The target was a bacterial chorismate mutase.

Target sequence: MPTTRAIRGATTVPHDDPHQIAVAVTELVEELTEANALAPHEIVSAIFTVTTDLTSAFPAVAARAAGWEQVPLLCTTEIPVPDGMPRCIRVLLHVERAWGDRRPVPAYLRGAGALRPDLALAPSRPRESPAPAVRRSRPAA

Starting nanobody, numbered sequentially along the chain: QLQLVESGGGLVQAGGSMRLSCAASRNIINYLMGWHRQAPGKQRELVAKIYLDVIRLADSVKGRFTISRDNTKNTVYLQMNSLKVEDTAVYYCAAWDGRPGKNYWGQGTQVTVSS

Predicted structure:
């Protein structure tokens, strides 16, 4: 029976630059797709957030360009609570499929790996290279 | 408001080539640009799209069509080679910058491929 589950992801960029945002979002979308074996038609919705220091491009454009043409996409800002991770792009997916025993596999890339160091290093599928390096950190407030 | 104007359509024999142009009224570097087509009695379908360095083509046109852009002219091109009768359609240029409900479309240009 099809059920809906949510998948989270995040990444960062070095600067508020449309090319850097597009590259980082493409990387994130591809990792989530591969780690969860997603078909785009299974994605009910994708909600992107950006921190307020990112204003140069909508992440959803890179996601649609990368193959999420039919996925409902929304972009919004992350509320600017002080001391948050800067230049951060997050995504929340809702995916409807026959999940069975499979569990959603989140992706925390680049600097966002510091948010969940336990997840950023876990292999999700066979890969030629290791996951991005992360430092141990407390959960974000 | 973004305005899109397609040009370059017309009549061409099967096996021939044609290039469509889509001129935008302002800078398109941050837009997902695309070509769609609608044959008589069929639904509009994606043909090709381009955003920055990312290009996707519909399976039915891979190896025959190429999409490119010239950001200095605010123009997107669709190069169509090895045309088939089934490529006959009105071709529309589309643009989207990520804002919900803010898709922009041109008026379309007719491409007719004769046997």
């Amino acid at each position: 029976m099809p059920t809906t589950r949510a998948i989270r992801g995040a990444t960062t960029v070095p600067h508020d630059d449309p090319h850097q945002i597009a590259v980082a979002v493409t990387e994130l979308v591809e990792e989530l797709t591969e780690a969860n074996a997603l078909a785009p038609h299974e994605i009910v919705s994708a909600i992107f957030t950006v921190t307020t220091d990112l204003t140069s491009a909508f992440p959803a454009v890179a996601a649609r360009a990368a193959g999420w043409e039919q996925v409902p996409l929304l972009c919004t800002t992350e509320i600017p609570v002080p001391d948050g991770m800067p230049r951060c792009i997050r995504v929340l997916l809702h995916v409807e499929r026959a999940w069975g025993d499979r569990r959603p596999v989140p992706a925390y890339l680049r600097g966002a790996g510091a948010l969940r160091p336990d997840l950023a290093l876990a292999p999700s599928r066979p890969r030629e290279s290791p996951a991005p390096a992360v430092r141990r950190s407390r959960p974000a407030a | 408001q973004l305005q899109l104007v397609e040009s370059g359509g017309g009549l061409v024999q099967a096996g021939g080539s044609m290039r469509l142009s889509c001129a935008a009224s302002r800078n398109i570097i941050n837009y997902l640009m695309g070509w769609h087509r609608q044959a008589p009695g069929k639904q509009r379908e994606l043909v090709a799209k381009i955003y920055l360095d990312v290009i996707r083509l519909a399976d039915s046109v891979k190896g025959r069509f190429t999409i490119s852009r010239d950001n200095t002219k605010n123009t997107v091109y669709l190069q169509m080679n090895s045309l088939k009768v089934e490529d006959t359609a009105v071709y529309y240029c589309a643009a989207w910058d990520g804002r919900p409900g803010k898709n922009y479309w041109g008026q379309g240009t007719q491409v007719t491929v004769s046997s």

All structures and binding outcomes here were predicted, not measured.

The first mutant, W96Q in the binder's CDR3, underperformed the starting design in silico. W96 had rested against target A60, V61, R64 and L73, a largely nonpolar surface that suits a broad indole ring. The smaller, polar glutamine gave no reliable model of the complex, and the starting design remained the template.

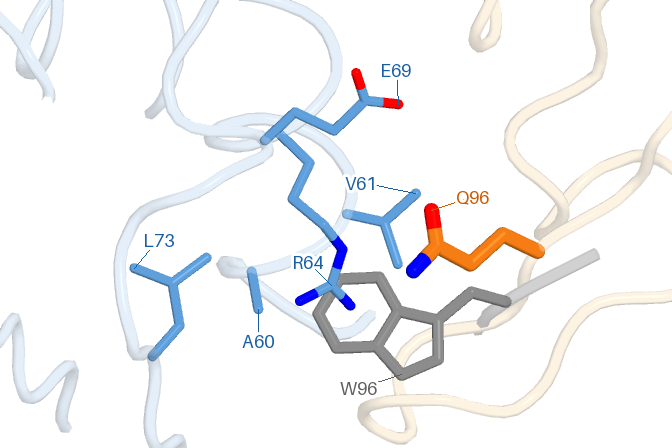
W96Q beside target A60, V61, R64, E69 and L73, with the old side chain gray, the new one orange and target residues blue. Dashes in these pictures mark polar contacts in a single prediction; the description keeps to bonds found in a majority of the models.

W96P also underperformed the template. Proline removed the same aromatic surface and would also restrict the loop's backbone. This mutant could not be placed on the target with confidence, so the two effects could not be separated.

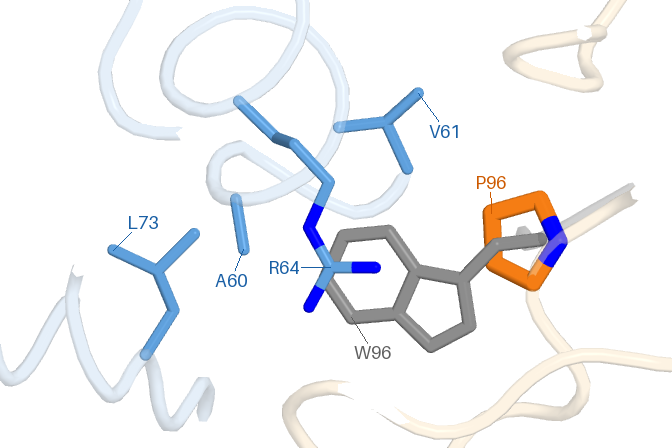
W96P laid onto the template's pose, with target A60, V61, R64 and L73.

With W96E, the binder again underperformed in silico. Glutamate could in principle pair with target R64, but no dependable pose emerged. A short, charged side chain was probably a poor cover for the target's A60, V61 and L73.

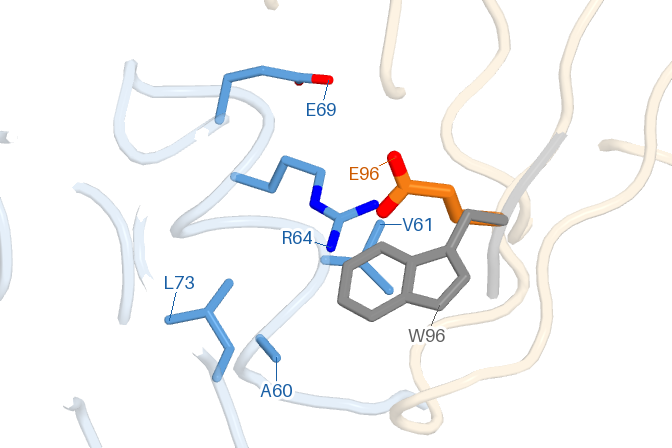
W96E shown with target A60, V61, R64, E69 and L73.

R99K, further along CDR3, performed about the same as the template and was not kept. Lysine lay against target F58 as arginine had, suggesting that either long, basic side chain could serve. The pose shifted, bringing binder N30 against target P18 and breaking the hydrogen bond from binder N103 to target R64.

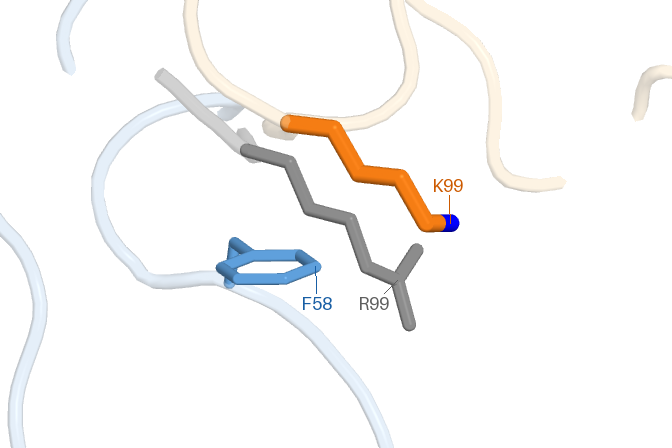
R99K next to target F58.

The CDR2 change D53Q left the prediction essentially level. Aspartate had only grazed target H19, whereas the longer glutamine settled against it. The closer contact brought no evident benefit, and the template retained D53.

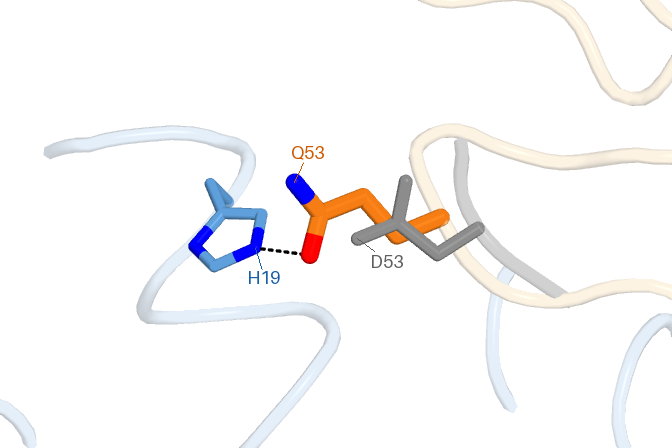
D53Q next to target H19.

Back in CDR3, D97W underperformed. D97 had made only marginal contact with target F58 and V61, and the tryptophan mutant had no trustworthy pose. Such slight contacts did not explain the loss, although a bulky ring might have disturbed the loop.

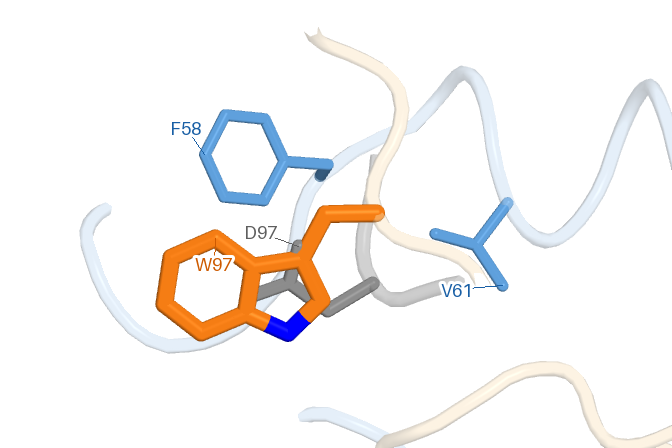
D97W laid onto the template's pose, with target F58 and V61.

G98W underperformed the template in silico. Glycine, lacking a side chain, had scarcely reached target F58 and V61. The mutant's placement was uncertain, leaving it unclear how the large indole would have met that surface.

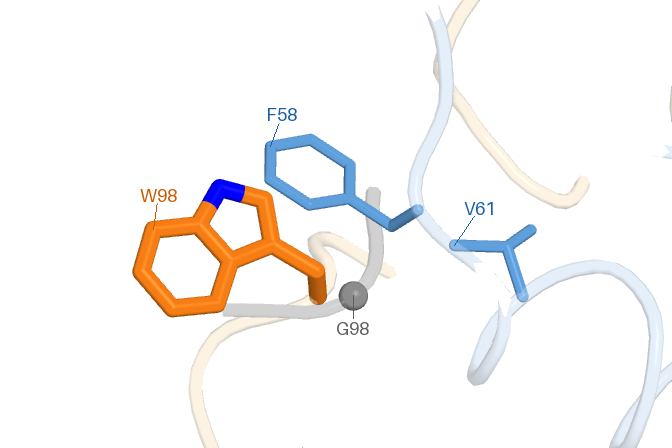
G98W shown with target F58 and V61.

The next mutant, W96F, underperformed as well. Phenylalanine preserved an aromatic ring where tryptophan had met target A60, V61, R64 and L73, yet it yielded no convincing complex. Aromatic character alone was apparently insufficient, and the size or shape of the indole seemed to matter.

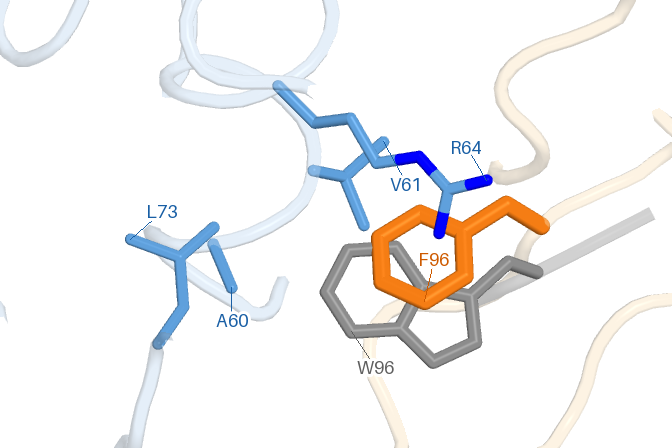
W96F shown with target A60, V61, R64 and L73.

D97N gave a mutant that underperformed in silico. Asparagine kept nearly the shape of aspartate while removing its charge, but the binder could no longer be positioned reliably. Since D97 had only brushed target F58 and V61, and both replacements fared worse, its carboxylate may have helped to maintain the conformation of CDR3.

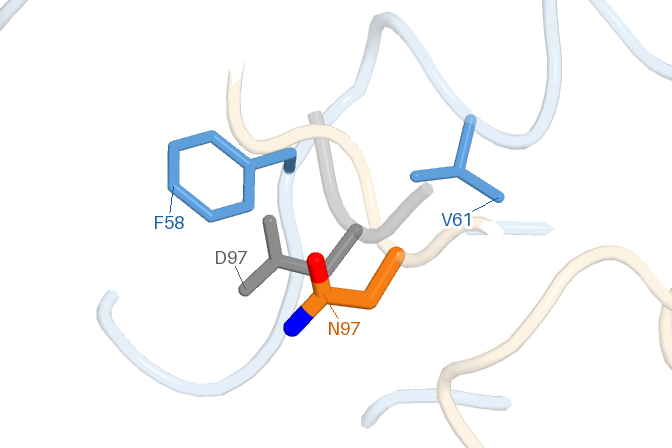
D97N shown with target F58 and V61.

G98Y outperformed the template by a wide margin in silico. Where glycine had offered almost no contact, tyrosine lay against target F58, A60, L74 and C75 and formed a hydrogen bond to the backbone of C75. Elsewhere, binder L52 gained contact with target P18, while binder Y51 lost target A65 and binder W96 lost target A60.

The gain probably came from covering unused nonpolar surface while anchoring to the target's strand at L74 and C75. Bulk alone could not account for it, since tryptophan had underperformed at this position. A single ring tipped with a hydroxyl seemed to have the more suitable shape and reach. This mutant became the template.

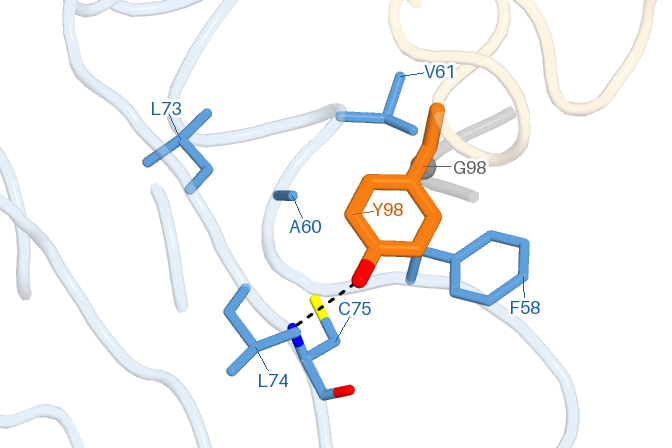
G98Y among target F58, A60, V61, L73, L74 and C75.

Added to that template, L52F in CDR2 outperformed it in silico. Leucine had touched target P18 and H19, and phenylalanine kept both while extending to A22, about one helical turn along. A flat ring suits the faces of proline and histidine, and its extra length plausibly covered more of the helix.

Other contacts may have contributed. Binder N30 gained a hydrogen bond to the backbone of target S56, and binder Y51 and V54 both gained contact with target A65. The change was carried forward, so the template now held G98Y and L52F.

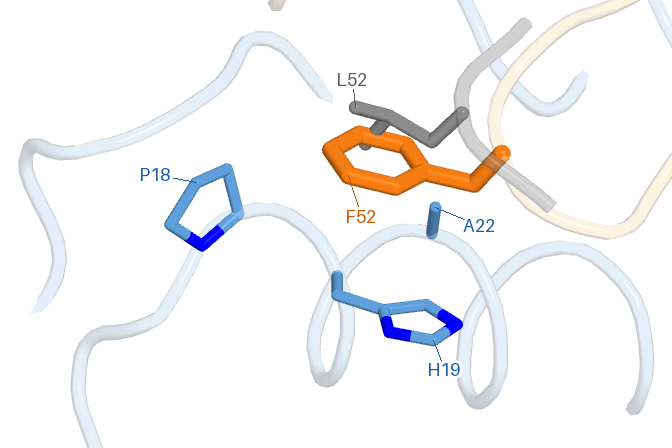
L52F beside target P18, H19 and A22.

R56Q, also in CDR2, heavily underperformed this template. Arginine had donated a hydrogen bond to the backbone of target A66, at the end of a helix, whereas glutamine made only glancing contact with target A65. Glutamine can donate hydrogen bonds too, but it was probably too short here. It also lacked the positive charge that suits the exposed carbonyls at a helix's C-terminal end.

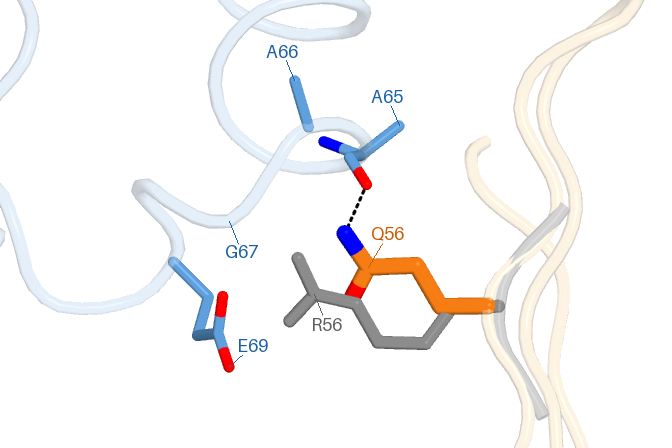
R56Q shown with target A65, A66, G67 and E69.

The Y51S mutant underperformed by a large margin. The binder's tyrosine had spanned target A22, V61, A62 and A65, small nonpolar residues from two helical stretches that leave room for a ring. Serine gave no credible pose, probably because it left most of that space empty and its hydroxyl could not compensate.

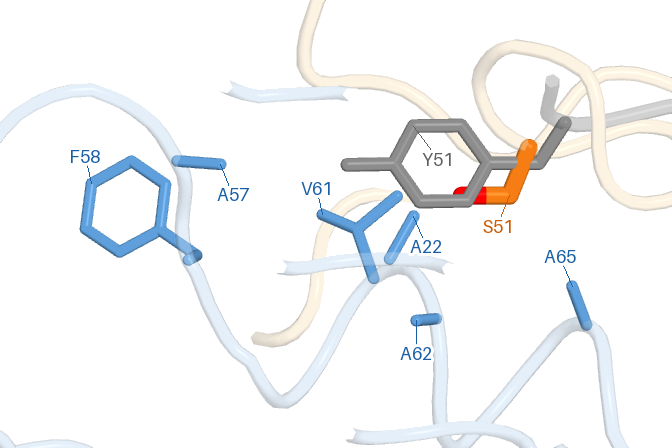
Y51S among target A22, A57, F58, V61, A62 and A65.

With W96N, the binder greatly underperformed in silico. In this template, tryptophan had pressed against target V61 and R64. Asparagine formed a hydrogen bond to R64 but lost the packing on both residues. As with the other replacements at this position, the result suggested that the indole's broad surface was hard to substitute, even with a new polar contact.

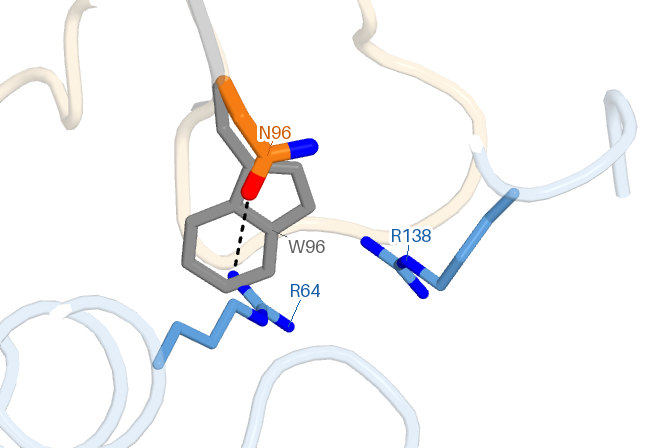
W96N with the template laid onto the mutant's pose, showing target R64 and R138.

Y51V also underperformed the template severely. Valine offered nonpolar chemistry to target A22, V61, A62 and A65, but the predicted complex was unreliable. Its short, branched side chain probably could not span those residues as tyrosine had. Together with the serine mutant, this pointed to a need for reach and surface area.

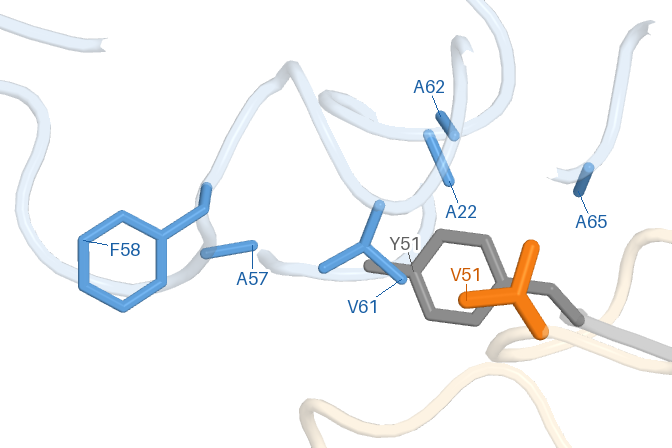
Y51V among target A22, A57, F58, V61, A62 and A65.

The best design overall carried G98Y and L52F, and it far outperformed the starting nanobody in silico, with a confidently modelled interface.

Final sequence: QLQLVESGGGLVQAGGSMRLSCAASRNIINYLMGWHRQAPGKQRELVAKIYFDVIRLADSVKGRFTISRDNTKNTVYLQMNSLKVEDTAVYYCAAWDYRPGKNYWGQGTQVTVSS

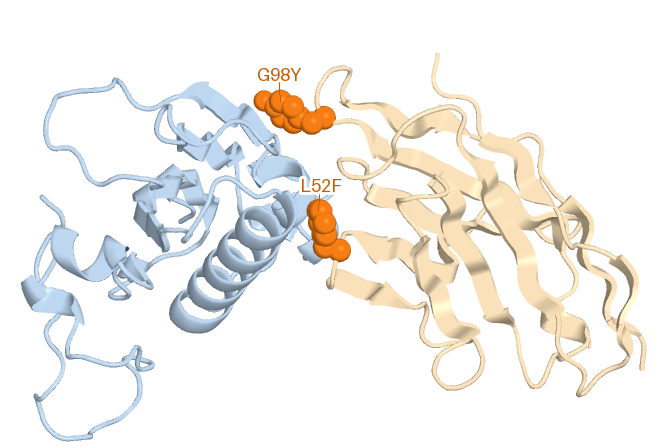
The whole final complex, with the target pale blue, the binder pale orange and the side chains from L52F and G98Y as orange spheres.

The predictions favored a binder that covered this target's nonpolar surface with aromatic side chains, each matched to its site. In CDR2, Y51 spanned target A22, V61, A62 and A65, while F52 covered target P18, H19 and A22. In CDR3, W96 supplied a broad ring against target V61 and R64, and Y98 reached from target F58 to the strand at C75, where it bonded to the backbone.

Around those rings, the predictions favored a long, basic side chain at binder position 56, bonded to the backbone of target A66, and aspartate at binder position 97 despite its scant contact. Binder K49 formed a salt bridge with target E69 and a hydrogen bond to the backbone of target R64, although no mutant tested its importance. The binder tolerated glutamine at 53 and lysine at 99 without benefit. For predicted binding, the changes to avoid were shrinking Y51 or W96, exchanging R56 for a shorter neutral residue, replacing D97 with asparagine or tryptophan, and placing tryptophan at 98.